An arginine on a loop of the target, with a phenylalanine right beside it, offers a binder a positive charge and an aromatic surface in one place. The target is a bacterial TIGR02757 family protein, and the design is an 81-residue minibinder. Every structure and every shift in binding described here is computed, and none is measured.

Target sequence: MKANKNKLDSLYKKYNKKSLVTPDPLQFLYNYPDLKDREIAGLIAACFAYGNVKQIIKTVGFILSKMDGPYSFLMSGGGKEFNKTFKGFKYRFTTEEQLVNFLTAIKNTIKKYGSLQNCFLVCYDERHLNIEEALRGFARELRSYGPVGTLVPDPDKKSALKRLNLFLRWMVRKDEVDPGGWDKINPAKLIVPLDVHMHRLARMLGLTARNQADMKTAVEISASFAVFCKHDPIKYDFCITRFGIRDDMDKAEIEK

Starting binder: MRVELSDENKEFLLKLDDALYKFKAGKDVIDAMDAVVDNGFPENATKEQQLKALKRLERELRKDFPEYAKRIKELIKIVES

Modelled complex:
């Protein structure tokens, strides 16, 4: 079984639909037409995107429901208000302290750079092959304001940084599914959000022979997608991975 | 007193949790994974509770997910040491 442009473009046309999003943490970004709110909601939704999708949606929904606008909540409050609002918070491996430090990191990053996009742009360079260095710089800044546990992965490890790459897909790309708003970053530079599901699919499609789902593999798969769409290689991520979340997608169609 | 796992090993458990859902693992496997989350990492968990949950998960993974079971066995050794 091999990927080809016609097959991938057909899957994109058929399955890159907003109606196929829910249940998915991406759904929360649609509630925030203002970019100042959307980038914050998107980062929260992406960093908590681990575990069972129903529990992810419940947890992200809870966090966002406590904010009367994410931007306003973070900029008007501080650690004291965050502690009070999220007292007793726990979601799987994430503690109250880690959530509060994460919100503080977002606030301080926006205060320092004006926006999360501006922070990302500090290490972004069009001359680079892809966004890897910018992603690592972004993660490093977020982690610099106190311990955040696994919410923001260690940027100096071999990890594929799946949740951060998912955030970038949502904010940089703009189509029926991805809402966009980070218009200063070239979609051609994106790296696929690589998890075990995308890794299995990529191996089945012949996009990688590598057994490890690390950053090197994510870059290789992204380059393979670029053969089929140089200017927007990550456009295929949502439509290909959808069948793992929605039971109505025919798995045999991908294997064809 | 529970053993604090490295961030890398916690990230593996997060990825495993996600993978079991996406691969539609059976109820017994999902329940074993939930036991690791609920009993292996709470602030008040004991080392014994942590080991019991990890050993259950390792056992349930063997049939359909043997490579993941091997990785859980490595975590068990870390906790036991």
């Amino acid at each position: 079984m091999k990927a080809n442009k016609n097959k991938l473009d057909s899957l994109y046309k058929k399955y890159n639909k907003k109606s196929l999003v829910t249940p998915d943490p991406l759904q929360f970004l649609y509630n925030y037409p203002d970019l100042k709110d959307r980038e914050i909601a998107g980062l929260i939704a992406a960093c908590f995107a681990y575990g069972n999708v129903k529990q992810i949606i419940k947890t992200v929904g809870f966090i966002l429901s406590k904010m009367d606008g994410p931007y306003s909540f973070l900029m008007s409050g501080g650690g004291k208000e965050f502690n009070k609002t999220f007292k007793g918070f726990k979601y799987r491996f994430t503690t109250e302290e880690q959530l509060v430090n994460f919100l503080t990191a977002i606030k301080n990053t926006i205060k320092k750079y004006g926006s999360l996009q501006n922070c990302f742009l500090v290490c972004y360079d069009e001359r680079h092959l892809n966004i890897e260095e910018a992603l690592r710089g972004f993660a490093r800044e977020l982690r610099s304001y106190g311990p955040v546990g696994t919410l923001v992965p260690d940027p100096d490890k071999k990890s594929a940084l799946k949740r951060l790459n998912l955030f970038l897909r949502w904010m940089v790309r703009k189509d029926e599914v991805d809402p966009g708003g980070w218009d200063k970053i070239n979609p051609a530079k994106l790296i696929v959000p690589l998890d075990v599901h995308m890794h299995r699919l990529a191996r089945m499609l012949g996009l990688t022979a590598r057994n490890q789902a690390d950053m090197k593999t994510a870059v290789e798969i992204s380059a393979s997608f670029a053969v089929f769409c140089k200017h927007d290689p990550i456009k295929y991520d949502f439509c290909i991975t959808r069948f793992g979340i929605r039971d109505d997608m025919d798995k045999a169609e991908i294997e064809k | 007193m529970r053993v604090e796992l490295s961030d890398e090993n916690k990230e593996f458990l997060l990825k495993l949790d996600d993978a079991l859902y996406k691969f539609k693992a059976g109820k017994d496997v999902i329940d074993a994974m939930d036991a690791v989350v609920d009993n292996g990492f709470p602030e008040n968990a004991t080392k014994e509770q942590q080991l019991k949950a990890l050993k259950r998960l390792e056992r349930e993974l063997r049939k359909d997910f043997p490579e993941y079971a091997k990785r859980i066995k490595e975590l068990i050794k870390i906790v036991e040491s």

At the start, binder Asp17 on helix 1 and Asp34 on helix 2 form salt bridges with that arginine, Arg92. Binder Leu13, Leu14 and Phe41 gather around target Phe93, while the far end of helix 1 reaches target Asp195, Val196 and His197. Each mutant is made from and compared with the parent, meaning the best design so far. Changes always refer to binder positions.

The first mutant combines D18L and F23L on helix 1. Asp18 sits near the like-charged target Asp195, and Phe23 rests on target Val196. The mutant's predicted affinity for the target decreases. It has no reliable modelled placement, so its new contacts are unknown. Losing the aromatic ring may cost more than any relief of charge repulsion gains, or position 18 may need a polar group. The parent stays.

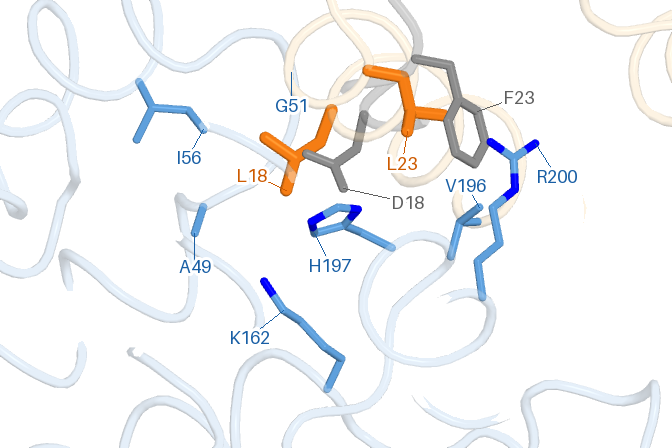
F23L and D18L are shown near target Lys162, Val196, His197 and Arg200, with old side chains in gray, new ones in orange and target residues in blue. Dashes in these pictures mark polar contacts in a single prediction; the description keeps to bonds found in a majority of the models.

L13W and K24Y add aromatic side chains. Leu13 on helix 1 touches target Phe93, while Lys24, in the loop after the helix, has no lasting contact. Following these changes, predicted binding is reduced, and neither is kept. How the mutant sits is uncertain. Tryptophan may be too bulky beside Phe93, but its effect cannot be separated from the tyrosine's.

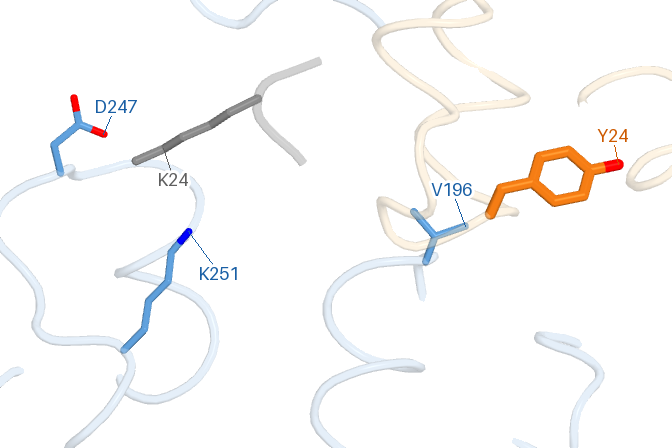
K24Y is shown with the mutant laid onto the parent's pose, alongside target Val196, Asp247 and Lys251.

D17E and V37A both alter neighbors of target Arg92. Asp17 pairs with its charge and touches target Gly51, and Val37 leans on the arginine from helix 2. Versus the parent, this mutant is predicted to bind better, and it becomes the new parent. Glu17 and Ala37 keep the same partners, while binder Asp7 now meets target Gly149 and binder Lys22 meets target Ile245. A longer acid and a smaller neighbor may let the helices settle more comfortably around the arginine, though the credit belongs to the pair.

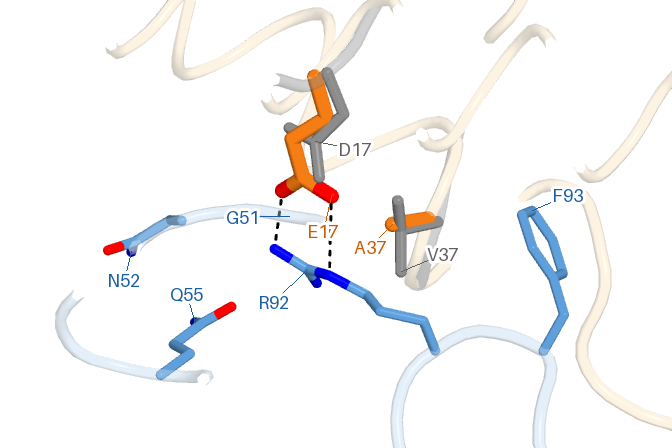
D17E and V37A are shown with target Gly51, Asn52, Gln55, Arg92 and Phe93.

Next come L14K and F41V. Leu14 lies among target Tyr50, Arg92, Phe93 and Thr150, and Phe41 meets Phe93 from helix 2. The binder with these changes is a far weaker predicted hit than the parent and is dropped. No dependable bound arrangement emerges. The lysine probably brings a positive charge into a largely nonpolar patch beside an arginine, while valine covers much less of Phe93 than a ring can.

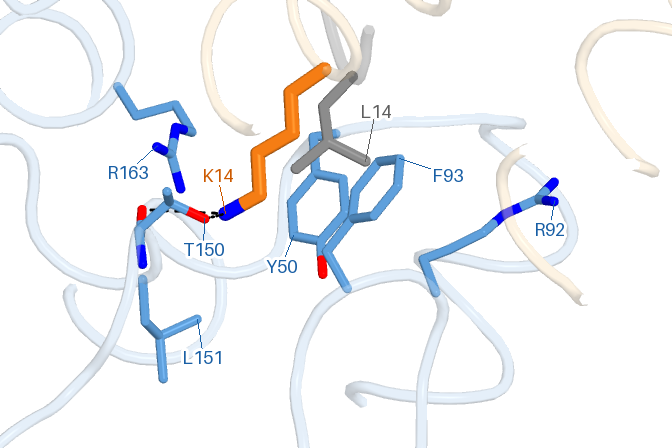
L14K is shown among target Tyr50, Arg92, Phe93, Thr150, Leu151 and Arg163.

K15L and D38Y each replace a charged residue. Lys15 on helix 1 only grazes target Ser159, and Asp38 on helix 2 forms a salt bridge with target Arg92 in this parent. The predicted outcome is a loss of affinity, so the parent stands. The mutant's contacts cannot be read with confidence. Removal of the salt bridge is the likelier cause, since Lys15 has little contact to lose.

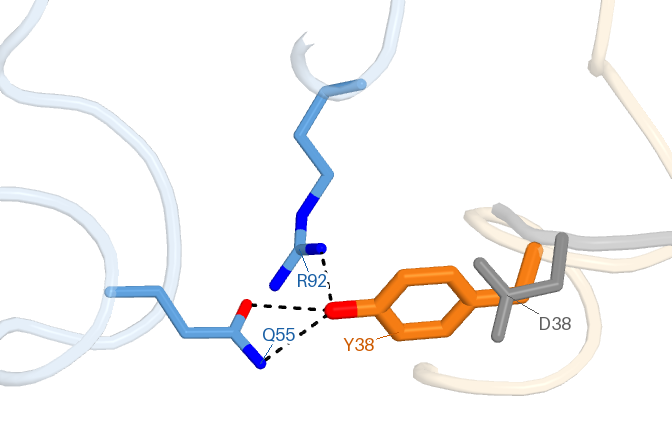
D38Y is shown beside target Gln55 and Arg92.

Y21N is paired with K24Y. Tyr21 on helix 1 lies against target Asn52, and loop residue Lys24 just brushes target Arg246. In the prediction, this mutant's engagement with the target fades, and it is set aside. Its position on the target is unresolved. Asparagine may not replace the broad surface of the tyrosine ring, but K24Y has now appeared in two weaker mutants and could also be responsible.

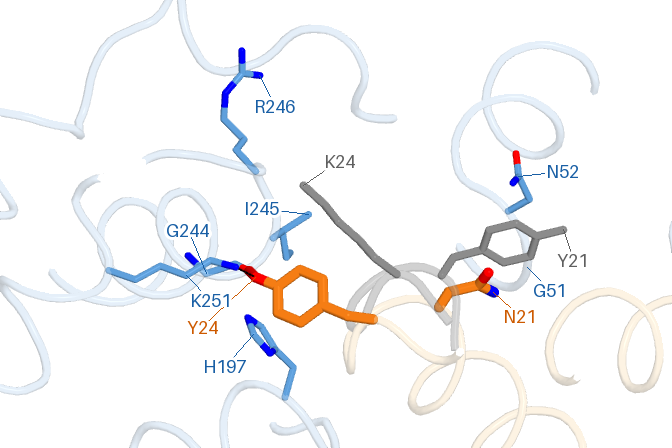
K24Y and Y21N are shown with target residues including Gly51, Asn52, His197, Ile245 and Arg246.

E17A and F23R both fall on helix 1. Glu17 bridges to target Arg92 and touches Gly51, while Phe23 now rests on target Val196 and Arg200. The mutant's predicted affinity decreases sharply, and the parent is retained. There is no trustworthy complex to inspect, but both changes are chemically suspect. Alanine cannot form the salt bridge, and an arginine at position 23 would face the like charge of target Arg200.

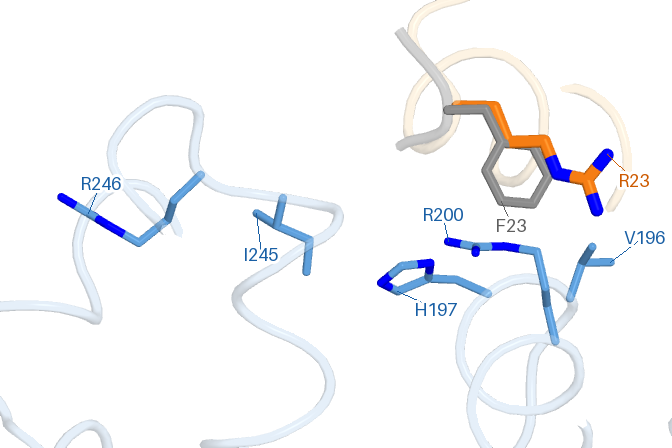
F23R is shown with target Val196, His197, Arg200, Ile245 and Arg246.

E43P changes the loop after helix 2, where Glu43 makes no consistent contact with the target. Following E43P, modelled binding is reduced, and the change is discarded. Pro43 finds no steady partner either, yet binder Lys10 loses touch with target Phe93 and binder Lys22 with target Ile245. Local contacts do not explain this. Proline restricts the backbone and may shift how the whole binder sits.

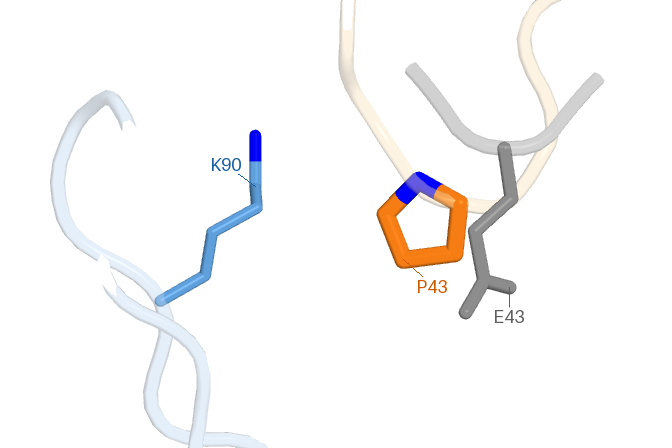
E43P is shown with target Lys90.

E11L replaces a helix 1 glutamate that forms a salt bridge with target Arg163. Versus the parent, this mutant is predicted to bind far better, and it is carried forward. Leu11 nestles against target Thr150 and Pro153, and binder Glu8 gains contact with target Lys157, although binder Lys22 leaves target Ile245. The threonine methyl and proline ring probably suit a hydrocarbon side chain. A salt bridge must repay the cost of stripping water from its charges, so it can be worth less than good nonpolar packing.

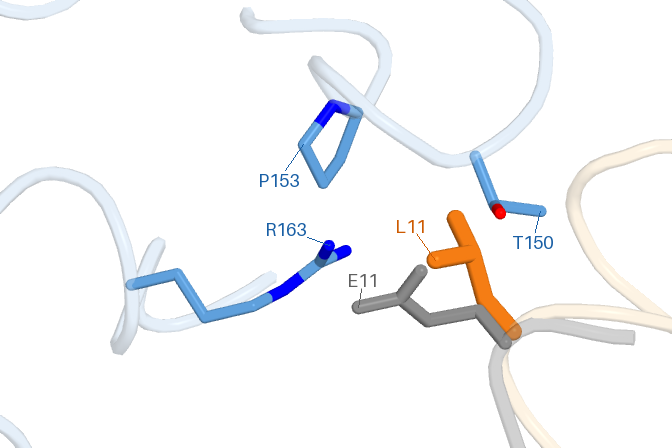
E11L is shown with target Thr150, Pro153 and Arg163.

L14I comes together with P42A. Leu14 touches target Tyr50, Arg92, Phe93 and Thr150, and Pro42, just past helix 2, has no regular partner. The binder with these changes is a stronger predicted hit and takes over as parent. Ile14 keeps the leucine's contacts except for Arg92, and Ala42 lightly meets target Lys90. Binder Ala37 now reaches Phe93, and the backbone of binder Phe41 hydrogen bonds to Lys90. Isoleucine may fit the patch better, or removing proline may free the nearby backbone to make that bond. Neither change is tested alone.

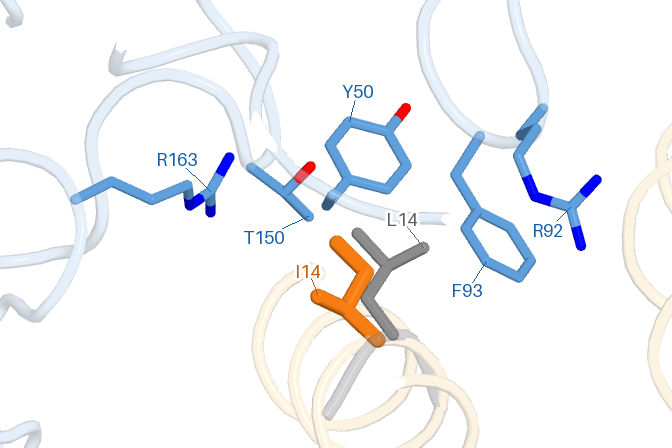
L14I is shown among target Tyr50, Arg92, Phe93, Thr150 and Arg163.

D18E lengthens the helix 1 acid that sits near target Asp195. The predicted outcome is essentially no change in affinity, so the parent keeps Asp18. Glu18 forms a salt bridge with target Lys162, touches target Asp195 and Val196, and hydrogen bonds to the Val196 backbone. It also remains close to the negative charge of Asp195. That repulsion and the cost of ordering a longer side chain may offset the added contacts.

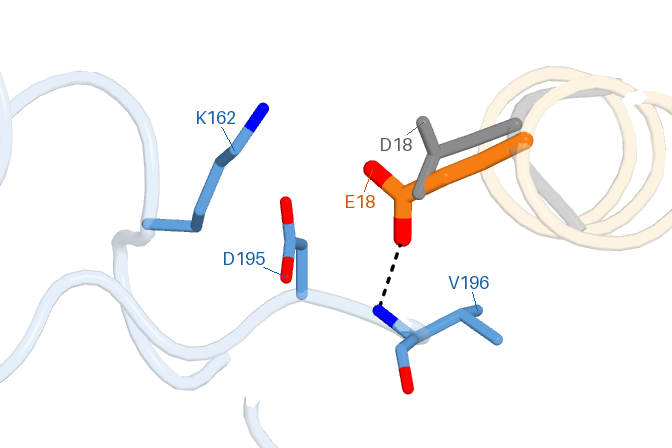
D18E is shown with target Lys162, Asp195 and Val196.

D7T and E17N swap two helix 1 acids for neutral polar residues. Asp7 lies against target Gly149, and Glu17 contacts target Gly51 and pairs with Arg92. The mutant's engagement with the target is expected to fade greatly, and it goes no further. Its binding geometry is unclear. Asparagine is shorter than glutamate and cannot form the salt bridge, which fits the large loss seen with E17A and F23R, but D7T may contribute too.

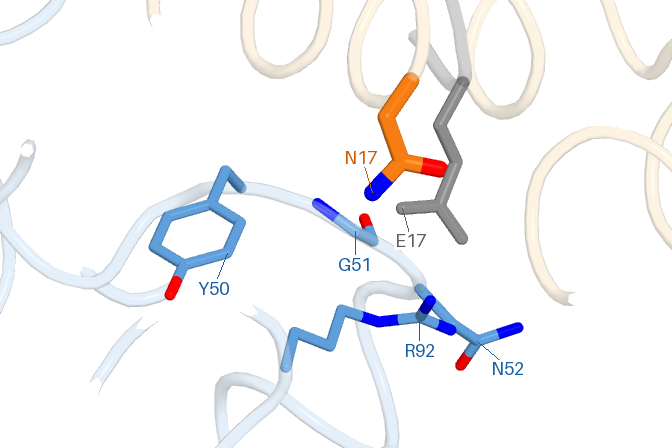
E17N is shown with target Tyr50, Gly51, Asn52 and Arg92.

D7G, made alone, removes the side chain that meets target Gly149 near the start of helix 1. The mutant's predicted affinity decreases steeply, and Asp7 stays. Gly7 only skims target Thr150, and binder Leu11 loses its contact with that threonine. The hydrogen bond to target Lys90 moves from the backbone of binder Phe41 to that of Ala37. Flexible glycine may loosen the first turn of the helix and disturb packing well beyond its own position.

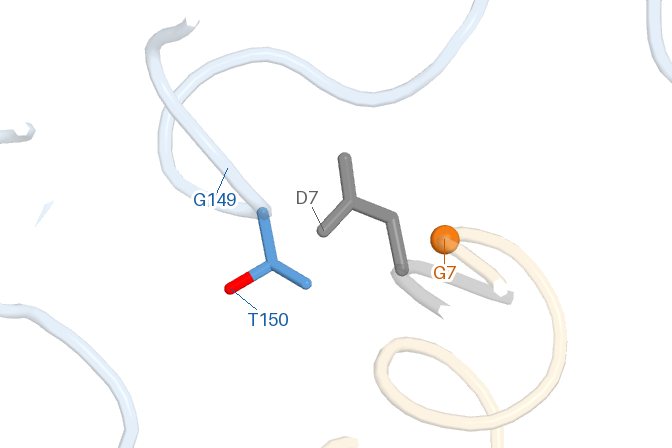
D7G is shown beside target Gly149 and Thr150.

K22A trims a lysine near the end of helix 1. In this parent, Lys22 forms a salt bridge with target Asp195 and lies along target Val196, His197 and Ile245. Following K22A, predicted binding is enhanced, and the mutant becomes the parent. Ala22 still touches Val196 and His197, and its backbone hydrogen bonds to target Arg200. The salt bridge is gone, as is a contact between binder Tyr21 and target Gly51. A small, helix-favoring residue may seat this end more closely, and it also removes a positive charge that lies near target Lys162 in the starting design.

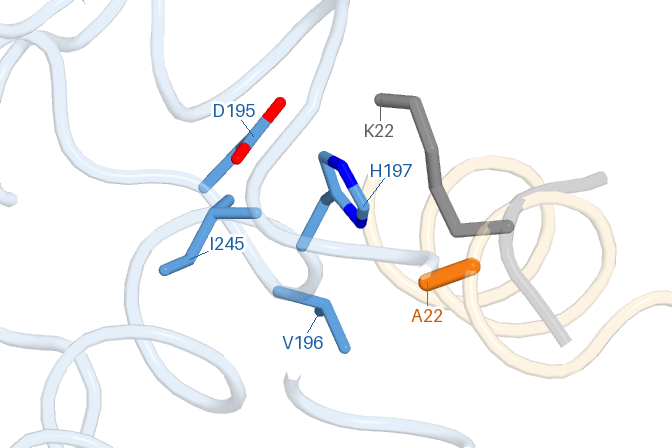
K22A is shown with target Asp195, Val196, His197 and Ile245.

E17D and D38F alter acids that both form salt bridges with target Arg92, with Glu17 also touching target Gly51. Versus the parent, this mutant is predicted to bind far worse and is not kept. Asp17 holds the salt bridge but no longer reaches Gly51. Phe38 lies against target Gln55 and Arg92 without a charge to offer. The shorter reach and the lost ion pair may both matter, in line with the earlier mutants containing D17E and D38Y.

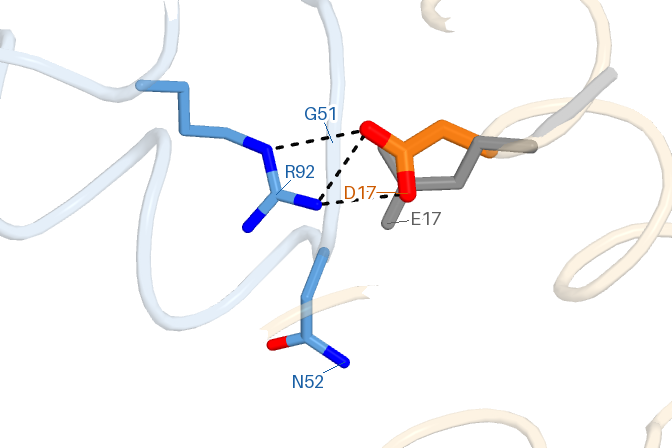
E17D is shown with target Gly51, Asn52 and Arg92.

The best design overall is the parent that emerges from K22A. It carries E11L, L14I, D17E, K22A, V37A and P42A, has a confidently modelled interface, and is predicted to bind far better than the start.

Final binder: MRVELSDENKLFLIKLEDALYAFKAGKDVIDAMDAVADNGFAENATKEQQLKALKRLERELRKDFPEYAKRIKELIKIVES

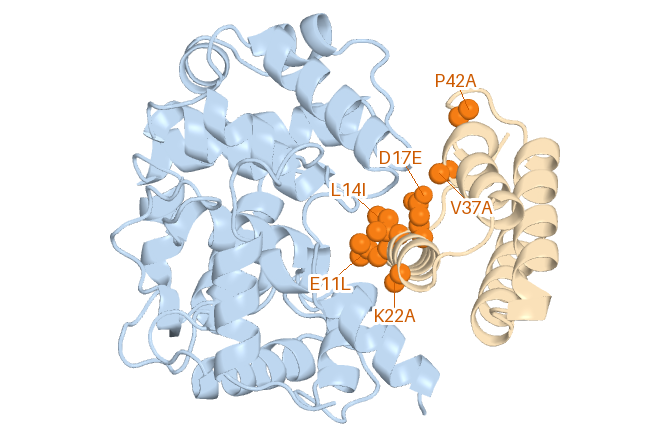
The whole final complex is shown with the target in pale blue, the binder in pale orange and the side chains that differ from the start as orange spheres.

The predictions favor a binder that surrounds target Arg92 with acids and target Phe93 with nonpolar side chains. Binder Glu17, Asp34 and Asp38 supply the charges, while Leu13, Ile14, Met33, Ala37 and Phe41 cover the ring. Glutamate at 17 is favored together with alanine at 37, and isoleucine at 14 together with alanine at 42. Mutants that remove the charge at 17 or 38, put tryptophan at 13, or combine lysine at 14 with valine at 41 are all predicted to bind worse, though each of those lessons comes from paired changes.

The clearest evidence comes from single changes along helix 1. Binder position 11 favors leucine against target Thr150 and Pro153, and position 22 favors a small alanine against target Val196 and His197, in both cases at the price of a salt bridge. Position 7 does much better with aspartate than with glycine, and position 18 accepts either acid. The predictions also argue against proline at 43 and, less directly, against tyrosine at 24 or giving up the rings of binder Tyr21 and Phe23, which rest on target Asn52 and Arg200, respectively.